# Mutating a nanobody against an Ignavibacteriota sorting domain

## The starting design

The starting design is a nanobody that sits over a loop and neighbouring strands of its target, a secretion system C-terminal sorting domain-containing protein from an Ignavibacteriota bacterium. All structures and binding effects described here are computed rather than measured.

Target: MKNLITSVEQIDNIPVDFSLKQNYPNPFNPSTTIEYSIPSRNHVTLKVYDVLGKEVTTLVSDTKPSGNYQVSFDANNLSSGVYFYRIIAGNFQEVRKMILSK

Starting binder: QVQLVESGGGLVQAGGSLRLSCAASGRISSDSNYGWFRQAPGKEREFVAVVMWMFGWTDYAHSVKGRFTISRDNAKNTVYLQMNSLKPEDTAVYYCAVLDEDDDDDDTVYWGQGTQVTVSS

Predicted complex (target, then binder):
Amino acid sequence: MKNLITSVEQIDNIPVDFSLKQNYPNPFNPSTTIEYSIPSRNHVTLKVYDVLGKEVTTLVSDTKPSGNYQVSFDANNLSSGVYFYRIIAGNFQEVRKMILSK
Amino acid sequence: QVQLVESGGGLVQAGGSLRLSCAASGRISSDSNYGWFRQAPGKEREFVAVVMWMFGWTDYAHSVKGRFTISRDNAKNTVYLQMNSLKPEDTAVYYCAVLDEDDDDDDTVYWGQGTQVTVSS
């Protein structure tokens, strides 16, 4: 068991590619987790929008090293409905739908 | 100010088709998000179809997927909803909506007055 934590690093934590995963749970009430991966250092923007594309909030807006990340979204102050979340990291963009069911 | 006017609603038998139009009175950016929503009596307004220009994304409510198609004619400043294989459950007032990104106001969403669609069994 020992050993590998402080002296050996990296090999098994390098993402191969950019990704944005489906939030979990979905539908959610009132909190959900969004996971994403970036294979290289990038400025990452992750924002939530309502069904007409009006910005609701910014979950991430920061420069991140390569890695796998997760962020919590708390929708206590929002109405039930369909929402979207979009990641932008360099040339990578992806949007997914999530359902708030209060 | 932009005004939206829906047309094309009416009474139709189950299994039939209707095409809704939404004409805008003012200039709308080609970058605008737009969509169709509906509200049945005693229910909350629900999304039907949306084009999210900023995402390059078109999405449909599960209940209408494969039956309804949203489209836009920029030259005519008009948004359409083609509704096929209509069911009684599609009975509602249908509204078009446009979000214009050049407006930073909380009231940037423009809504039409609605057009009634009634599907008889």
């Amino acid at each position: 068991m020992k050993n590998l934590i402080t002296s050996v690093e990296q090999i098994d934590n390098i993402p191969v590619d950019f990704s944005l995963k489906q939030n979990y749970p979905n539908p959610f009430n009132p909190s959900t987790t969004i996971e994403y991966s970036i294979p290289s250092r990038n400025h990452v923007t992750l924002k939530v929008y309502d069904v007409l594309g009006k910005e609701v909030t910014t979950l991430v807006s920061d420069t991140k090293p390569s890695g796998n990340y997760q962020v919590s979204f708390d929708a206590n102050n929002l109405s039930s409905g369909v929402y979207f979340y979009r990641i932008i990291a360099g040339n990578f963009q992806e949007v997914r739908k999530m359902i708030l069911s209060k | 100010q932009v005004q939206l006017v829906e047309s094309g609603g009416g009474l139709v038998q189950a299994g039939g088709s209707l095409r809704l139009s939404c004409a805008a009175s003012g200039r709308i950016s080609s970058d605008s998000n737009y969509g169709w929503f509906r509200q049945a009596p005693g229910k909350e307004r629900e999304f039907v179809a949306v084009v999210m220009w900023m995402f390059g994304w078109t999405d449909y409510a599960h209940s209408v997927k494969g039956r309804f198609t949203i489209s836009r004619d920029n030259a005519k400043n008009t948004v359409y909803l083609q509704m096929n294989s209509l069911k009684p459950e599609d009975t509602a007032v249908y509204y078009c909506a446009v979000l214009d990104e050049d407006d930073d106001d909380d009231d940037t969403v423009y809504w039409g007055q609605g057009t009634q669609v009634t599907v008889s069994s």

Numbering runs sequentially along each chain, without an antibody scheme. Binder Asn33, Phe37, Met52, Leu99 and Val109 surround Leu52 of the target loop, while framework Phe47 meets target Val51 and Val82. From the binder's CDR2, Phe55 and Trp57 cover the strands, and Asp59 forms a salt bridge with target Lys97.

Each candidate carries mutations of the template, meaning the best binder so far, initially the starting design.

## Isoleucine in place of Phe55, tyrosine in place of Asp106

This pair is predicted to be harmful. Binder Phe55 spans target Tyr49, Phe84, Arg86 and Val95, whereas binder Asp106 has no stable partner. Isoleucine may fit that patch poorly, but the candidate cannot be placed reliably.

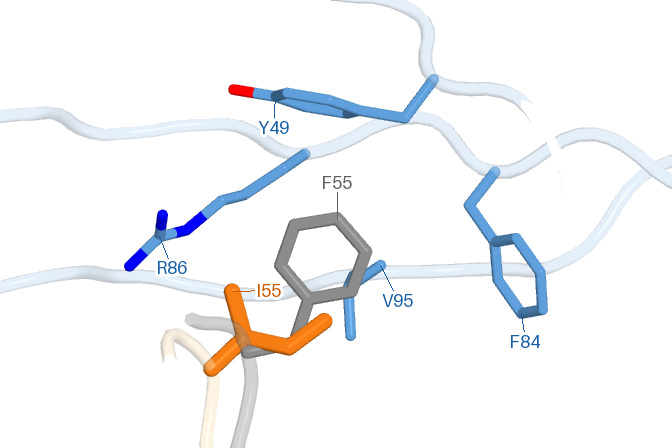
Isoleucine (orange) in place of Phe55 (gray), overlaid on the template's pose beside target Tyr49, Phe84, Arg86 and Val95 (blue). Dashes in these pictures mark polar contacts in a single prediction; the text counts only contacts that most of the models share.

## Aspartate in place of Phe55, phenylalanine in place of Leu99

Computed binding drops sharply, and no dependable pose emerges. Aspartate would bring charge to a largely hydrophobic patch, while phenylalanine might crowd target Leu52, Gly53 and Lys54, where binder Leu99 rests.

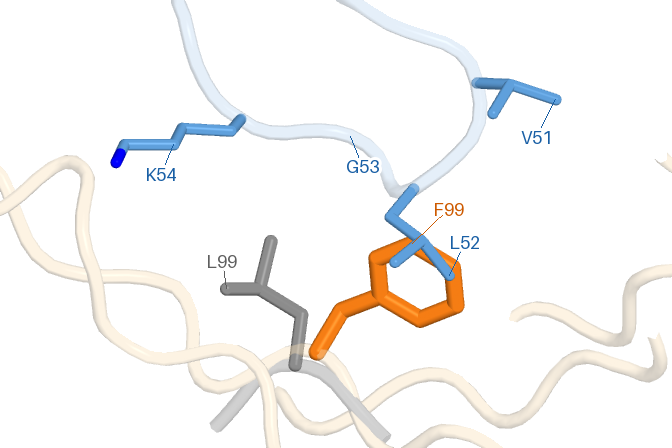
Phenylalanine in place of Leu99, overlaid near target Leu52, Gly53 and Lys54.

## Aspartate, asparagine, isoleucine and glutamate in place of Asn33, Val50, Ala97 and Asp106

Together these mutations are predicted to be very harmful. Binder Asn33 hydrogen-bonds to the backbone of target Leu52, and binder Val50 and Ala97 graze the loop. Aspartate lacks asparagine's hydrogen-bond donor, a possible cause, though the new contacts are uncertain.

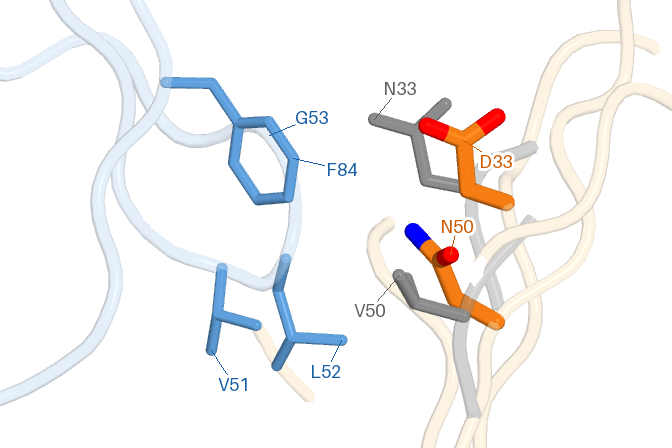
Aspartate and asparagine in place of Asn33 and Val50, overlaid near target Val51 and Leu52.

## Valine in place of Asn33

This mutation alone sends computed binding far down. Valine's side chain cannot reproduce the hydrogen bond to target Leu52. Although the pose is unresolved, the loss suggests that hydrophobic contact is not enough here.

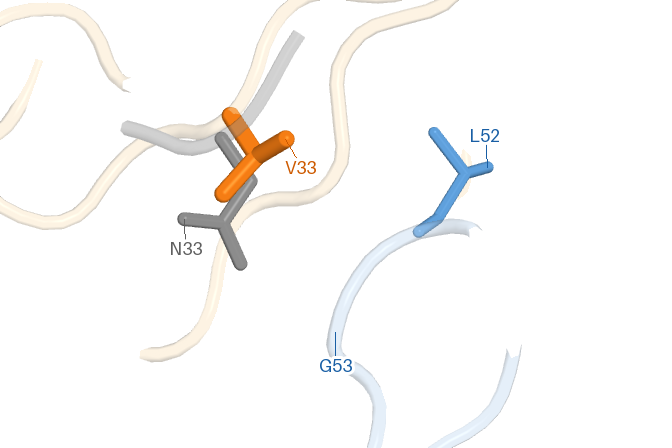
Valine in place of Asn33, overlaid near target Leu52 and Gly53.

## Threonine, leucine, arginine and tyrosine in place of Phe55, Ala97, Asp106 and Val109

The predicted harm is large. Threonine gives up the ring covering the target's strands, and binder positions 97 and 109 both grow beside target Leu52. Without a trustworthy structure, lost packing and crowding are both plausible.

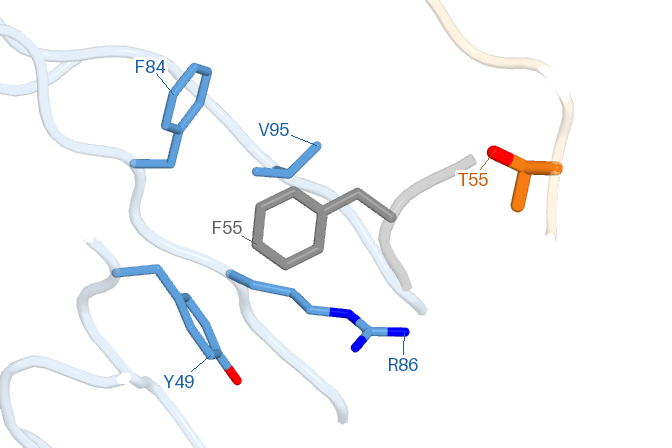
Threonine in place of Phe55, overlaid near target Tyr49, Phe84, Arg86 and Val95.

## Arginine in place of Asp59

Computed binding goes down. Binder Asp59 pairs with target Lys97, so reversing its charge probably exchanges attraction for repulsion, although where the arginine settles is unclear.

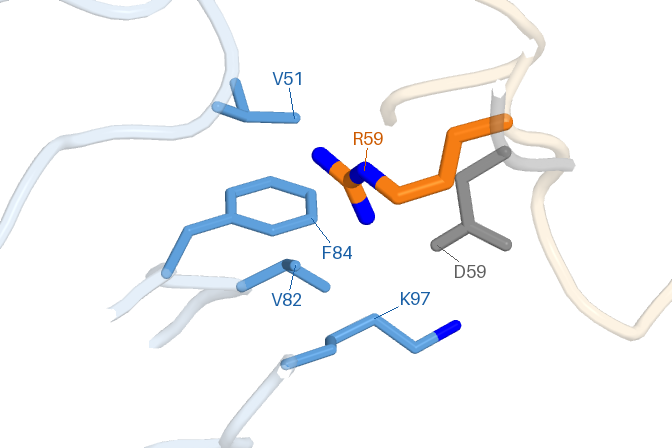
Arginine in place of Asp59, overlaid near target Phe84 and Lys97.

## Phenylalanine, tyrosine, tyrosine and isoleucine in place of Met54, Phe55, Leu99 and Val109

This combination is predicted to be harmful. It enlarges four side chains already in contact, including binder Met54 against target Tyr49. The interface may lack room for them, but no reliable pose confirms this.

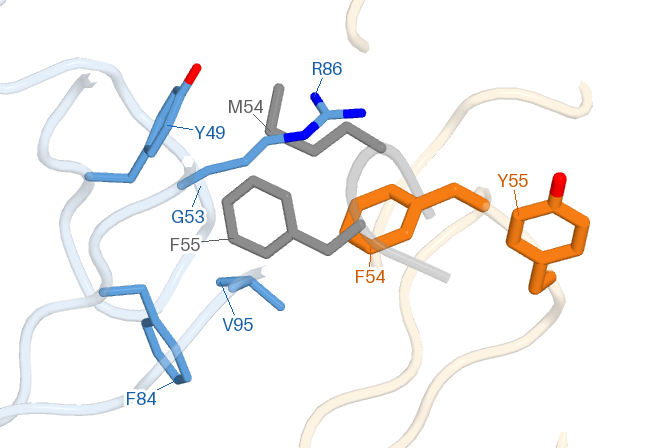
Phenylalanine and tyrosine in place of Met54 and Phe55, overlaid near target Tyr49, Phe84 and Arg86.

## Arginine in place of Asn33, phenylalanine in place of Leu99

Computed binding falls steeply, leaving the binder's placement in doubt. Both original residues touch target Leu52, and bulkier replacements could obstruct the loop and forfeit the asparagine's hydrogen bond.

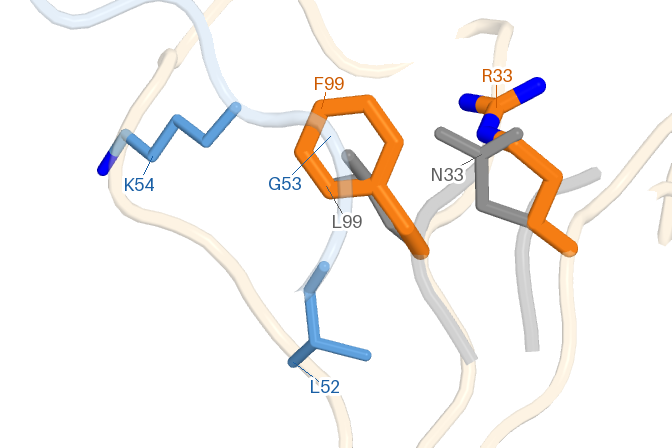
Arginine and phenylalanine in place of Asn33 and Leu99, overlaid near target Leu52, Gly53 and Lys54.

## Leucine in place of Met52, histidine in place of Leu99

The pair is predicted to be helpful, and this candidate becomes the template. Binder Met52 touches target Val51, Leu52, Gly53 and Phe84; the leucine retains only target Leu52 and Phe84. Binder His99 stays against target Lys54 and adds a hydrogen bond to the backbone of target Leu52. That bond may outweigh the reduced packing, though neither mutation is tested alone.

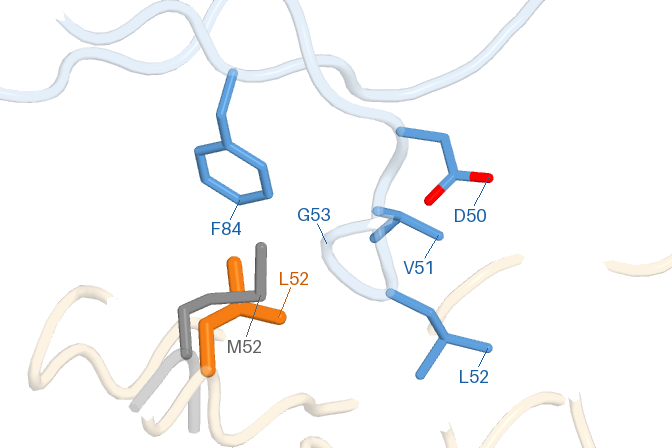
Leucine in place of Met52, beside target Val51, Leu52, Gly53 and Phe84.

## Valine in place of Trp57

Computed binding goes up markedly, and valine joins the template. Tryptophan lies across target Phe84, Val95 and Arg96, whereas valine reaches only Phe84. These contacts do not explain the gain; perhaps a compact side chain lets CDR2 seat more comfortably.

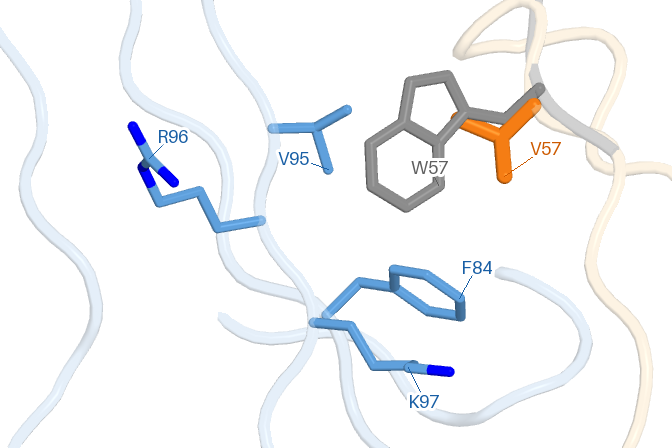
Valine in place of Trp57, beside target Phe84, Val95 and Arg96.

## Phenylalanine, valine, glutamine and tryptophan in place of Val50, Leu52, Met54 and Asp107

This set is predicted to be severely harmful. The replaced residues collectively touch the target loop from Val51 to Lys54, plus target Tyr49 and Phe84. Reshaping so much surface may spoil the fit, and no convincing pose remains.

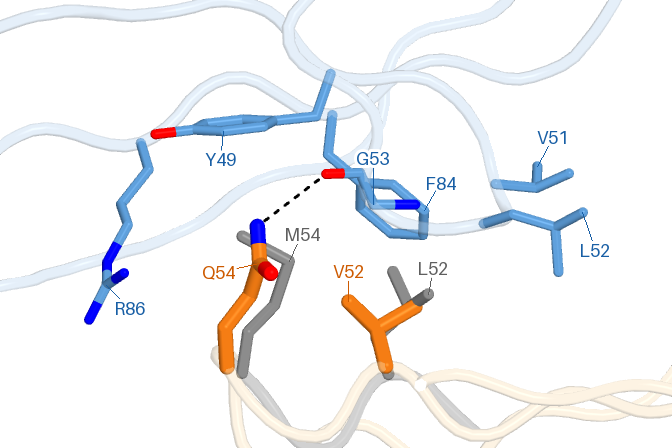
Valine and glutamine in place of binder Leu52 and Met54, beside target Tyr49, Leu52 and Phe84.

## Arginine in place of Gly35, tyrosine in place of Leu52

Computed binding goes far down. Binder Gly35 just brushes target Leu52, which binder Leu52 also contacts. Two large replacements could fill the space the loop needs, although their arrangement is uncertain.

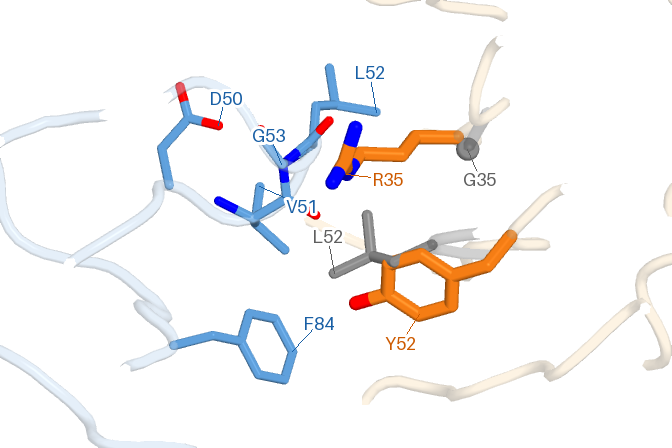
Arginine and tyrosine in place of binder Gly35 and Leu52, overlaid near target Val51, Leu52 and Phe84.

## Tyrosine in place of Asp104

The mutation is predicted to be harmless but brings no clear gain, so the template keeps aspartate. Neither side chain consistently engages the target from this CDR3 position, which probably explains the indifference.

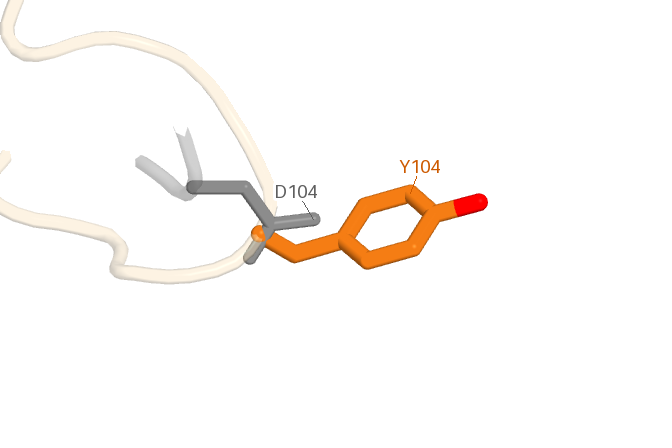
Tyrosine in place of Asp104, with no target residue close enough to show.

## Tyrosine in place of Phe55, asparagine in place of His99

Computed binding declines greatly. Binder Tyr55 gains a hydrogen bond to target Tyr49 but leaves target Phe84. Binder Asn99 preserves the backbone hydrogen bond while losing target Gly53 and Lys54. Elsewhere, binder Met54 and Ala97 lose contacts as binder Leu52, Val57 and Asp59 gain some. The extra hydrogen bond apparently cannot compensate for the altered packing.

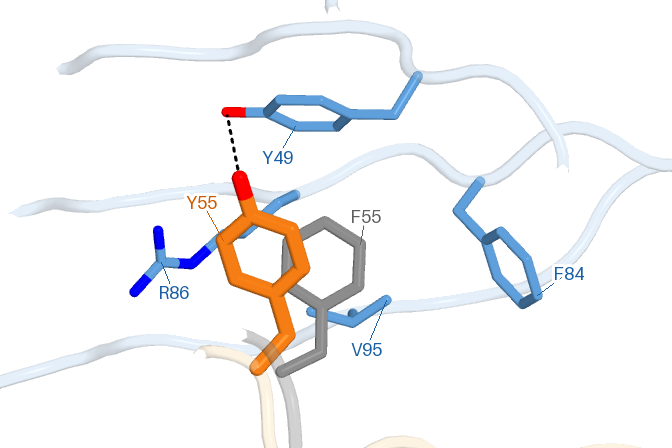
Tyrosine in place of Phe55, beside target Tyr49, Phe84, Arg86 and Val95.

## Proline, leucine, isoleucine and glutamate in place of Trp53, Phe55, Thr58 and Val109

These mutations are predicted to be helpful, and all four enter the template. Binder Leu55 keeps target Tyr49, Arg86 and Val95 but releases target Phe84, which binder Asp59 now touches. Binder Asn33 and Leu52 gain loop contacts, while binder Met54 and His99 lose target Gly53.

Binder positions 53 and 58 make no lasting contact before or after, so any effect is presumably indirect. Binder Glu109 rests on target Leu52 but approaches the like charge of target Asp50. The gain cannot be assigned to one mutation and may conceal a cost there.

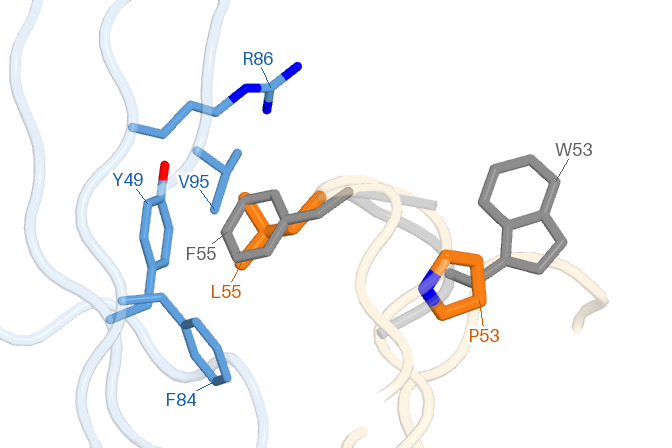
Proline and leucine in place of Trp53 and Phe55, with target Tyr49, Phe84, Arg86 and Val95.

## Isoleucine, valine, glutamate and glutamate in place of Val50, Leu55, Val57 and Asp59

The predicted harm is substantial, and the pose becomes unreliable. Binder Glu57 would put charge where valine meets target Phe84, while the longer binder Glu59 might disturb the salt bridge to target Lys97.

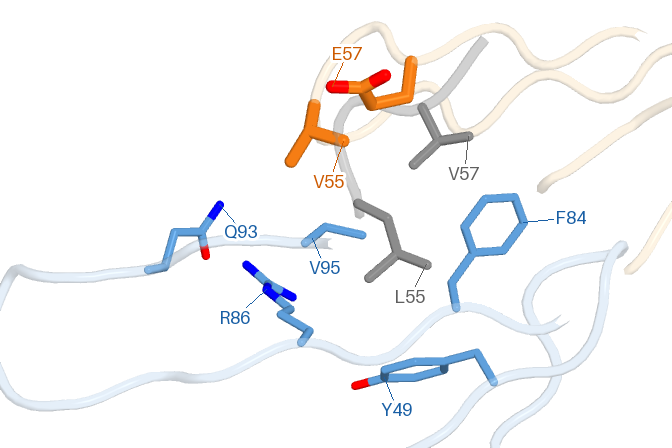
Valine and glutamate in place of Leu55 and Val57, overlaid near target Tyr49, Phe84 and Val95.

## Tyrosine in place of Leu52

On its own, this mutation sharply lowers computed binding. Tyrosine keeps the leucine's contacts and adds packing and a backbone hydrogen bond with target Val51. However, binder Asn33, Val50 and Leu55 each lose a contact, even as binder Trp111 reaches target Leu52. The ring seems to gain its interactions at its neighbours' expense.

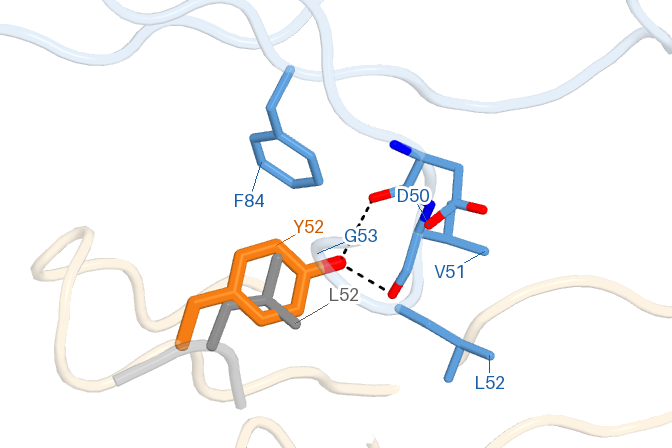
Tyrosine in place of binder Leu52, beside target Val51, Leu52, Gly53 and Phe84.

## Proline in place of Leu52, valine in place of Leu55

This pair is predicted to be strongly harmful. The two binder leucines cover the target's loop and strands. Shorter side chains may not reach, and proline may distort CDR2, but the structure is too uncertain to tell.

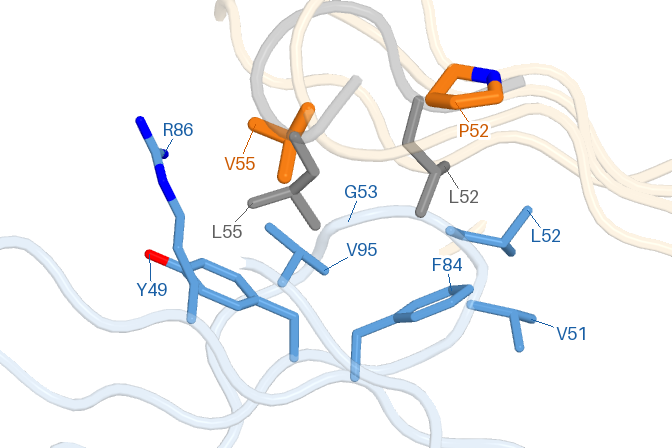
Proline and valine in place of binder Leu52 and Leu55, overlaid near target Tyr49, Leu52 and Phe84.

## The final design and what the target favors

The best design has leucine in place of Met52, proline in place of Trp53, leucine in place of Phe55, valine in place of Trp57, isoleucine in place of Thr58, histidine in place of Leu99 and glutamate in place of Val109. Its computed binding is far above that of the starting design, and its interface is confidently modelled.

Final binder: QVQLVESGGGLVQAGGSLRLSCAASGRISSDSNYGWFRQAPGKEREFVAVVLPMLGVIDYAHSVKGRFTISRDNAKNTVYLQMNSLKPEDTAVYYCAVHDEDDDDDDTEYWGQGTQVTVSS

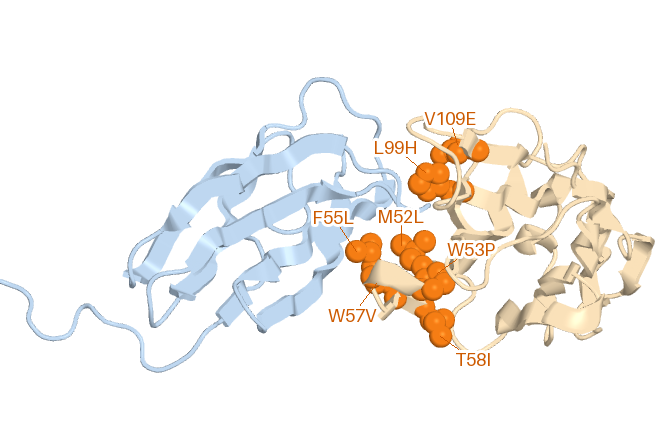
The final complex, with the target pale blue, the binder pale orange and the mutated side chains as orange spheres.

The predictions favor a binder that encloses target Val51 and Leu52 without crowding them. Binder Phe37, Phe47, Val50 and Leu52 supply hydrophobic walls, Gly35 and Ala97 stay small, and Asn33 provides a backbone hydrogen bond. Binder His99 lies against target Leu52 and Lys54, although its earlier hydrogen bond is absent from the final model.

Over the strands, they favor compact valine at binder position 57 against target Phe84, and aspartate at 59 opposite target Lys97. Leucine or phenylalanine appears suitable at binder position 55, where polar and beta-branched replacements occur only in combinations predicted to be harmful. The clearest things to avoid in the binder, each isolated by a single mutation, are valine at 33, tyrosine at 52, tryptophan at 57 and arginine at 59.